# Mutating a helical minibinder against a bacterial tail fiber assembly protein

The site on this bacterial tail fiber assembly protein mixes several kinds of chemistry: strands with exposed backbone groups, a helix with nonpolar side chains, and loops carrying charges. A binder must cover the nonpolar surface without leaving buried polar groups unpaired. The structures here are computed, and every statement about binding comes from calculation rather than experiment.

Target sequence: MTIKFSVKTQAFYDDNTDAIPDDAAVVTHEQHISLISGMNDGERRVYIGTDGELTLSDSKPSQWHTWDSDTNEWVISADAQIKLADDEKSRLTQEANDYINSKQWPGKAAMGRLKDTEKSLYNIWLDYLDSIEAVDVSTAPDIKWPKQPDM

Starting binder, 64 residues: ELREALSEFIKLIEYVEKKFGEEYGEKYRFVYNIIMFAIYTGDEEYEEEFEEFYDELLEFIKSQ

Computed backbone of the complex, before any changes:
Amino acid sequence: MTIKFSVKTQAFYDDNTDAIPDDAAVVTHEQHISLISGMNDGERRVYIGTDGELTLSDSKPSQWHTWDSDTNEWVISADAQIKLADDEKSRLTQEANDYINSKQWPGKAAMGRLKDTEKSLYNIWLDYLDSIEAVDVSTAPDIKWPKQPDM
Amino acid sequence: ELREALSEFIKLIEYVEKKFGEEYGEKYRFVYNIIMFAIYTGDEEYEEEFEEFYDELLEFIKSQ
Repeated sequence: MTIKFSVKTQAFYDDNTDAIPDDAAVVTHEQHISLISGMNDGERRVYIGTDGELTLSDSKPSQWHTWDSDTNEWVISADAQIKLADDEKSRLTQEANDYINSKQWPGKAAMGRLKDTEKSLYNIWLDYLDSIEAVDVSTAPDIKWPKQPDM
Repeated sequence: ELREALSEFIKLIEYVEKKFGEEYGEKYRFVYNIIMFAIYTGDEEYEEEFEEFYDELLEFIKSQ
């Protein structure tokens, strides 16, 4: 029984398989064991190294990574980059609001109790929040995040 | 038989990848590779687990 492996599909095929990819190459039993073991350990991918040999990649770094077969690298997908940027936008917003609330500025503003210095600082942080809201996450990863004011 | 089911499984994976994107097939390709290896080592412990993944993939396709 002959086993072949396709780098294109990242899969093994035997002689009974209906449609074997045209890039599939014969592997020895020892290679089959070695490759499946490495692919199981860390969701590694297989590629053709500079020596022409089937080579195991590094472990998949995170759930956000996908394998780029053109460069033989783990990359963060475009959708994942937008998701991660949206998460960062939310984190920065929450952090700014937590700081503003820790200073009791909204309540002081409502009761007319803001000092002039507090009003100036509160406006700086509100401008920062406006800048965060204006960030277009669809431009990830090429996002220029606004600079957080000094605490 | 298991081999015939496996041959159908890879076709379903290819369908899902073509229609929805390669990321949707990645988990199932890994399962496919494990079962292919289990067949050649004579390990039948994975049959029930394979059926669960096969059914999961079918349910995913139906839910779309």

The binder's second helix makes most of the starting contacts, while its first helix reaches the target loop spanning Asp14 to Asp18. All mutations are in the binder, and each mutant is compared with the working design, the best one up to that point.

## N33A/Y40W

The N33A/Y40W mutant is a far poorer predicted binder, with no reliable bound structure. In the starting design, binder Asn33 hydrogen-bonds to the backbone of target Gln10 and Phe12, and binder Tyr40 rests against target Met1 and Ile3. Alanine cannot make those hydrogen bonds, and tryptophan needs more room than tyrosine. Either could contribute, and the pair is discarded.

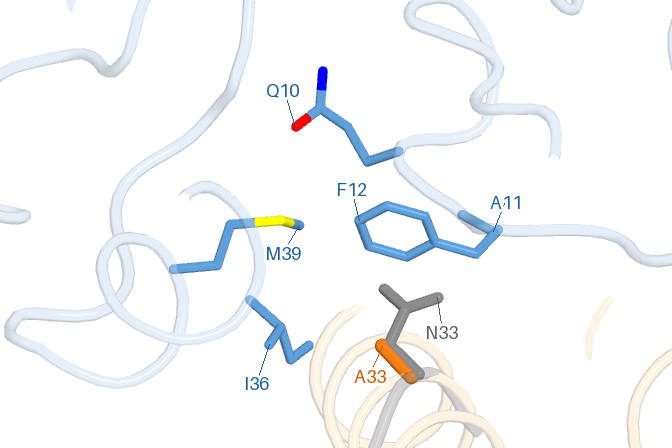
N33A laid onto the working design's pose near target Gln10, Ala11 and Phe12, with the old side chain gray, the new one orange and target residues blue. Only one of the repeated predictions is pictured each time, with dashes for its possible hydrogen bonds; the discussion ignores those that don't recur across predictions.

## F37P

F37P sharply reduces predicted binding and leaves the pose uncertain. Binder Phe37 normally covers His32, Ile33 and Ile36 on the target helix. Proline gives up that aromatic surface and lacks the backbone NH needed within a helix, so lost packing and distortion of the binder are both plausible causes.

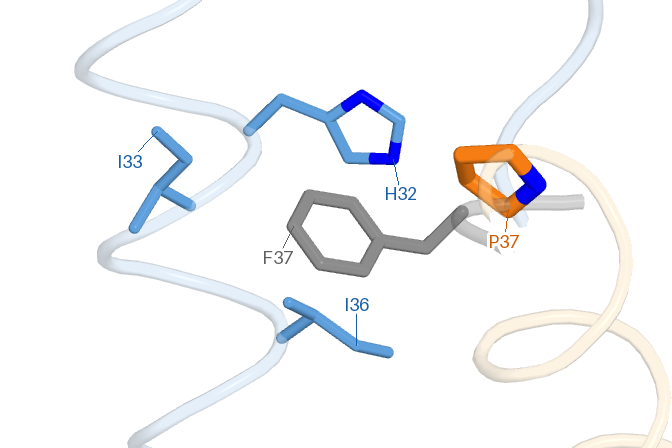
F37P laid onto the working design's pose beside target His32, Ile33 and Ile36.

## Y40W

With Y40W alone, the modelled interaction gets weaker. Binder Trp40 keeps the contacts with target Met1 and Ile3 and adds Asp14 and His32, so wider contact does not ensure a better fit. The bulky indole may sit awkwardly here. Because this loss is milder than that of N33A/Y40W, removing Asn33 probably added to the damage in that mutant.

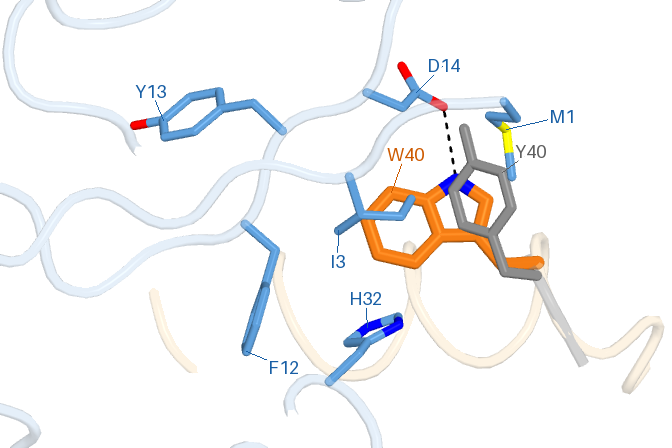
Y40W among target Met1, Ile3, Asp14 and His32.

## M36W

Predicted affinity falls steeply with M36W. Binder Met36 lies against target Asp14, whereas the tryptophan mutant cannot be placed with confidence. A rigid double ring may be too large for the space that flexible methionine occupies.

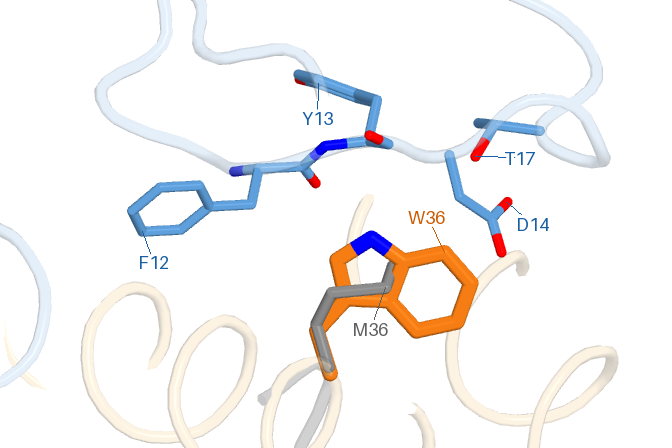
M36W near target Phe12, Tyr13, Asp14 and Thr17.

## E26I

E26I makes a much poorer predicted binder. Binder Glu26, in the second helix, forms salt bridges with target Arg45 and Lys60, and with isoleucine no dependable pose emerges. The likely cost is that these positive charges now face a nonpolar side chain that cannot pair with them.

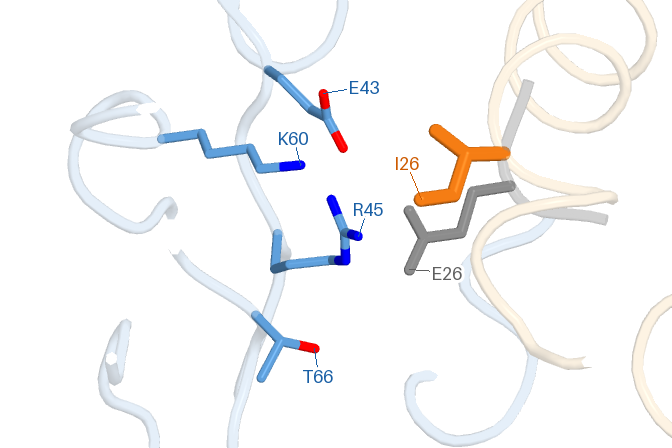
E26I with target Glu43, Arg45, Lys60 and Thr66.

## M36H

Predicted binding is essentially unchanged by M36H. Binder His36 lies against target Phe12 and Tyr13 and hydrogen-bonds to Asp14, which methionine only touched. A single ring evidently fits in the model, but the cost of partly burying a polar imidazole may offset its new contacts. The starting sequence remains the working design.

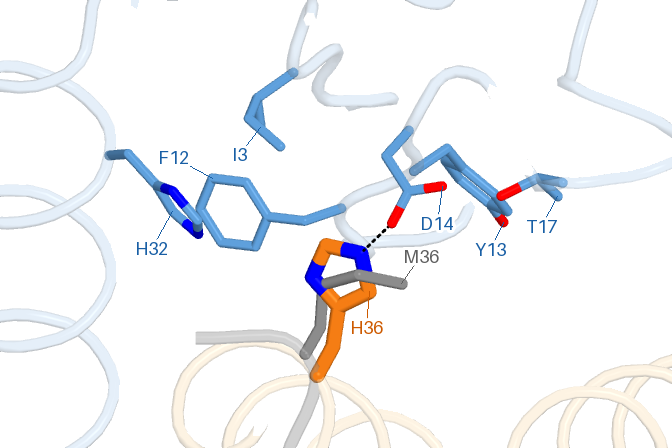
M36H beside target Phe12, Tyr13 and Asp14.

## S7N

S7N improves predicted binding. In the first helix, binder Ser7 only grazes target Asp18, while the longer asparagine hydrogen-bonds to the backbone of target Asn16. An amide suits a loop with exposed backbone groups, which may explain the gain. S7N enters the working design.

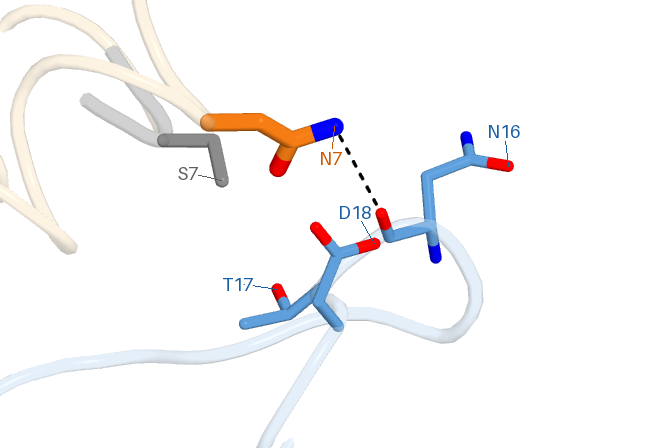
S7N next to target Asn16, Thr17 and Asp18.

## K11N/F37Q

For K11N/F37Q, the modelled interaction is much weaker and the pose unreliable. The mutations remove binder Lys11, which forms a salt bridge with target Asp18, and replace the Phe37 ring with a polar amide facing target Ile33 and Ile36. The result agrees with F37P in suggesting a need for nonpolar bulk at position 37, but the lost charge cannot be ruled out as a cause.

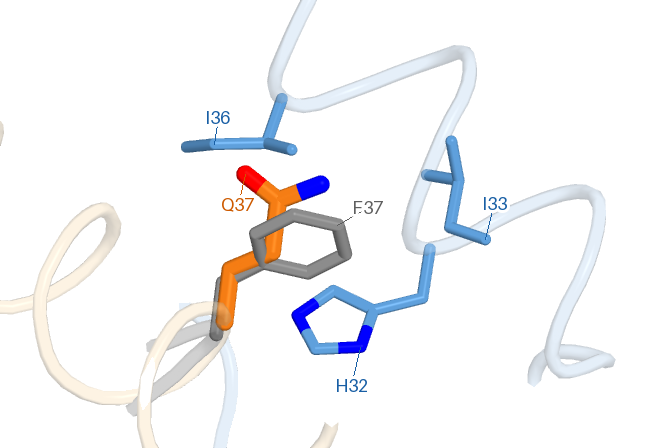
F37Q facing target His32, Ile33 and Ile36.

## M36F

Predicted affinity rises with M36F. In the working design, binder Met36 touches target Tyr13 and Asp14. Phenylalanine keeps both and extends to Ile3, Phe12 and His32, although binder Phe30 loses contact with target Met39 and Asp41. Being smaller than tryptophan and less polar than histidine, phenylalanine appears to match both the size and the character of this space. M36F is carried forward alongside S7N.

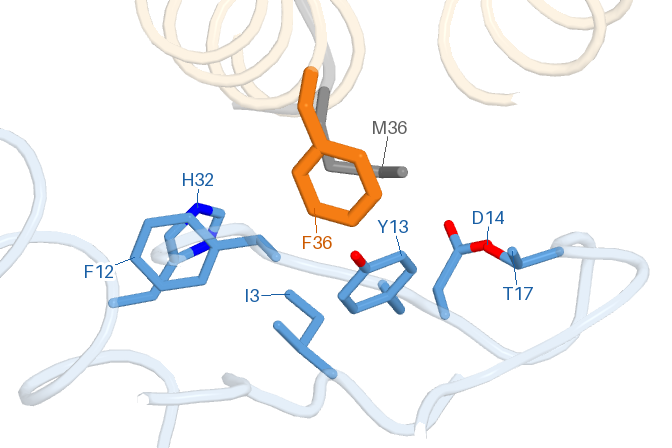
M36F surrounded by target Ile3, Phe12, Tyr13, Asp14 and His32.

## Y40F

Y40F leaves predicted binding about the same. Binder Tyr40 at this stage touches target Met1, Ile3 and His32 and hydrogen-bonds to Asp14, whereas phenylalanine retains only the Ile3 contact. The hydroxyl therefore seems dispensable, perhaps because its hydrogen bond merely replaces one to water. Tyr40 stays.

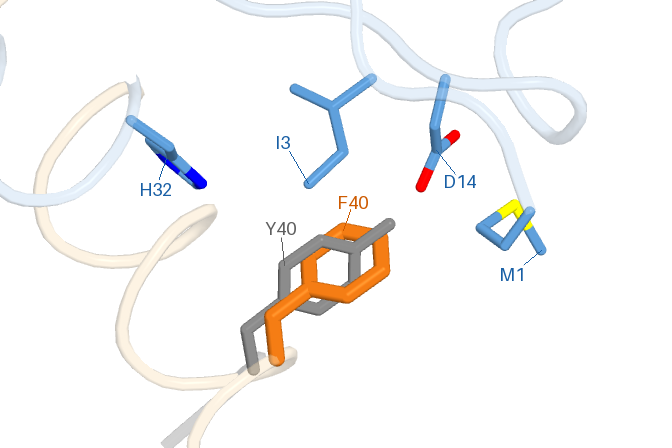
Y40F near target Met1, Ile3, Asp14 and His32.

## I10L/I34R

The I10L/I34R mutant is a better predicted binder. In the first helix, binder Leu10 settles against target Tyr13, which isoleucine scarcely reached. In the second, binder Ile34 by now only brushes target Ile36 and Asn40, and its replacement, arginine, forms a salt bridge with target Asp41.

Nearby, binder Phe30 trades target Asn40 for Met39, Asp41 and Gly42, while binder Lys11 loses its packing against target Asp18. Closer nonpolar contact and the new charge pair are both reasonable explanations, and neither mutation is tested alone. Both join the working design.

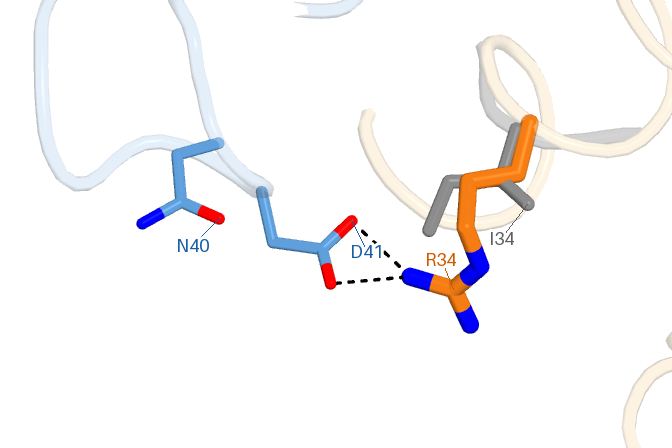
I34R beside target Asn40 and Asp41.

## Y40H

Y40H has no appreciable effect on predicted affinity and is not retained. Like tyrosine, binder His40 contacts target Met1 and Ile3 and hydrogen-bonds to Asp14, and it also packs against that aspartate. Taken with Y40F and Y40W, this suggests that ring size matters more than polarity at position 40.

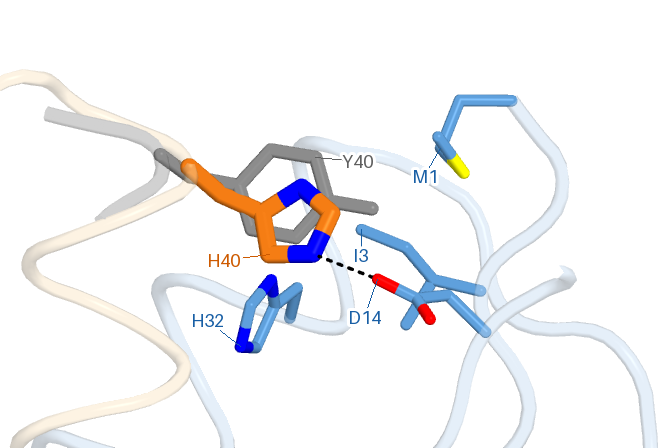
Y40H with target Met1, Ile3, Asp14 and His32.

## E14L/I35V

The modelled interaction weakens with E14L/I35V. Binder Glu14, in the first helix, makes only marginal contact with target Ala19, and leucine makes no lasting contact. Neither isoleucine nor valine at binder position 35 consistently reaches the target.

Changes appear elsewhere: binder Phe30 shifts from target Asp41 and Gly42 to Glu43, and binder Arg34 packs against target Asn40 instead of Asp41. The mutations may alter how the helices sit, but their own contacts do not explain the loss. Both are dropped.

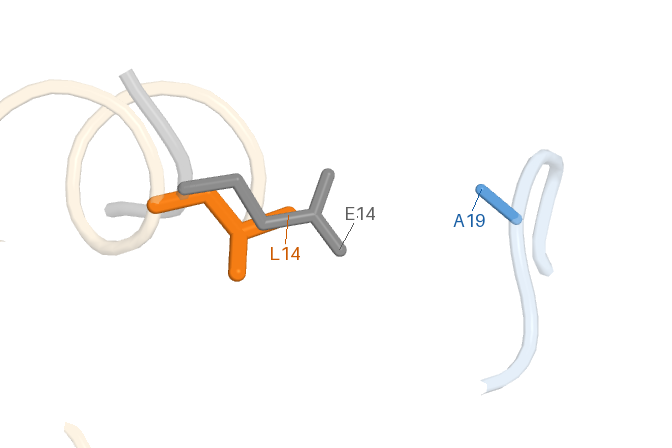
E14L near target Ala19.

## D43L

Predicted binding holds level with D43L. This binder loop position makes no persistent target contact as either aspartate or leucine, so the added nonpolar surface probably has nothing to cover. Binder Tyr40 gains packing against target Asp14 without evident benefit, and Asp43 is kept.

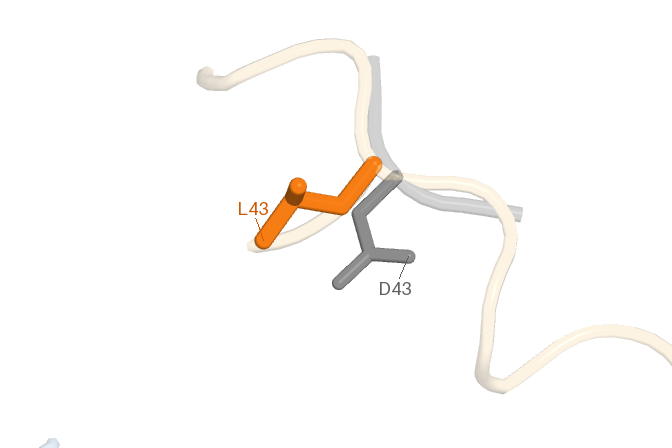
D43L, with no target residue close enough to be drawn.

## N7Q

N7Q is neither a better nor a poorer predicted binder. Binder Asn7 is now barely in contact with target Asn16, so its earlier hydrogen bond is not a fixed feature. The longer glutamine lies against target Asn16 and Thr17 and hydrogen-bonds to Thr17, and binder Tyr40 gains contact with target His32. However, binder Arg3 loses its salt bridge with target Asp14 and its contact with Asn16. These changes may cancel, and Asn7 remains.

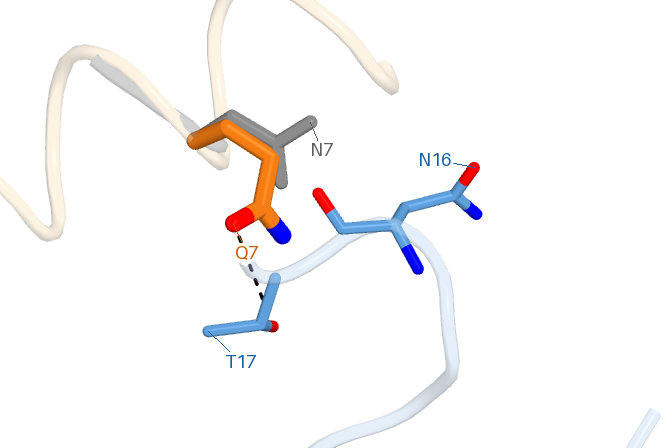
N7Q alongside target Asn16 and Thr17.

## T41E

With T41E, predicted affinity stays about where it was. Binder Thr41, in the second helix, has no regular target contact, and glutamate only skims target His29. The added charge seems too peripheral to matter, and the mutation is not adopted.

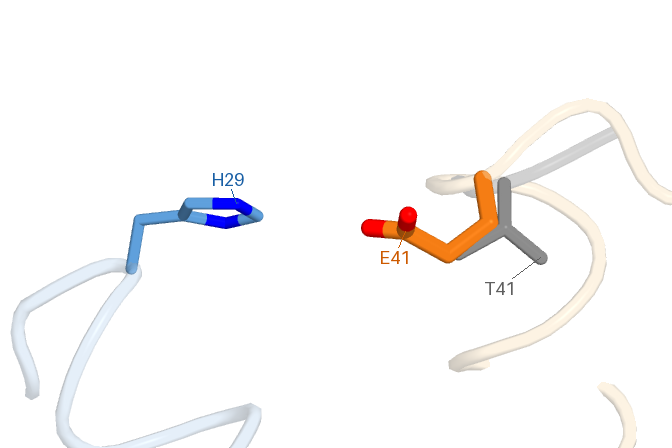
T41E near target His29.

## What the predictions favor at this site

The best design carries S7N/I10L/I34R/M36F. It is a far better predicted binder than the starting sequence, and its interface is modelled with confidence.

Final binder: ELREALNEFLKLIEYVEKKFGEEYGEKYRFVYNRIFFAIYTGDEEYEEEFEEFYDELLEFIKSQ

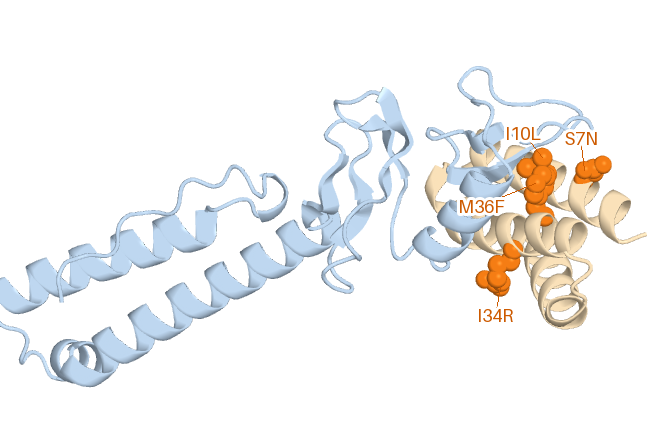
The final complex, with the target pale blue, the binder pale orange and side chains that differ from the start as orange spheres.

The predictions favor an aromatic core on the binder's second helix. Phenylalanine is the best residue tested at position 36, between the target's strand and helix. Binder Phe37 covers target His32, Ile33 and Ile36, and position 40 accepts tyrosine, phenylalanine or histidine near target Ile3. Binder Phe30, never mutated, covers the target surface from Met39 to Gly42 and touches Arg45.

Polar groups are favored where the target offers a partner. Binder Asn33 hydrogen-bonds to the backbone of target Gln10 and Phe12, aided by binder Tyr32 at Phe12, and position 7 suits an amide facing the target loop at Asn16. Binder Glu26 supplies a negative charge for target Arg45, while binder Arg3, Lys11 and Arg34 pair with target Asp14, Asp18 and Asp41, respectively. Arg34 and binder Leu10, which rests on target Tyr13, are supported only as a pair.

The models argue against tryptophan at binder positions 36 and 40, proline at 37 and isoleucine at 26. Double mutants also counsel caution in removing Asn33, making position 37 polar while removing Lys11, or changing positions 14 and 35 together. The mutations tested at peripheral positions 41 and 43 offer no predicted gain.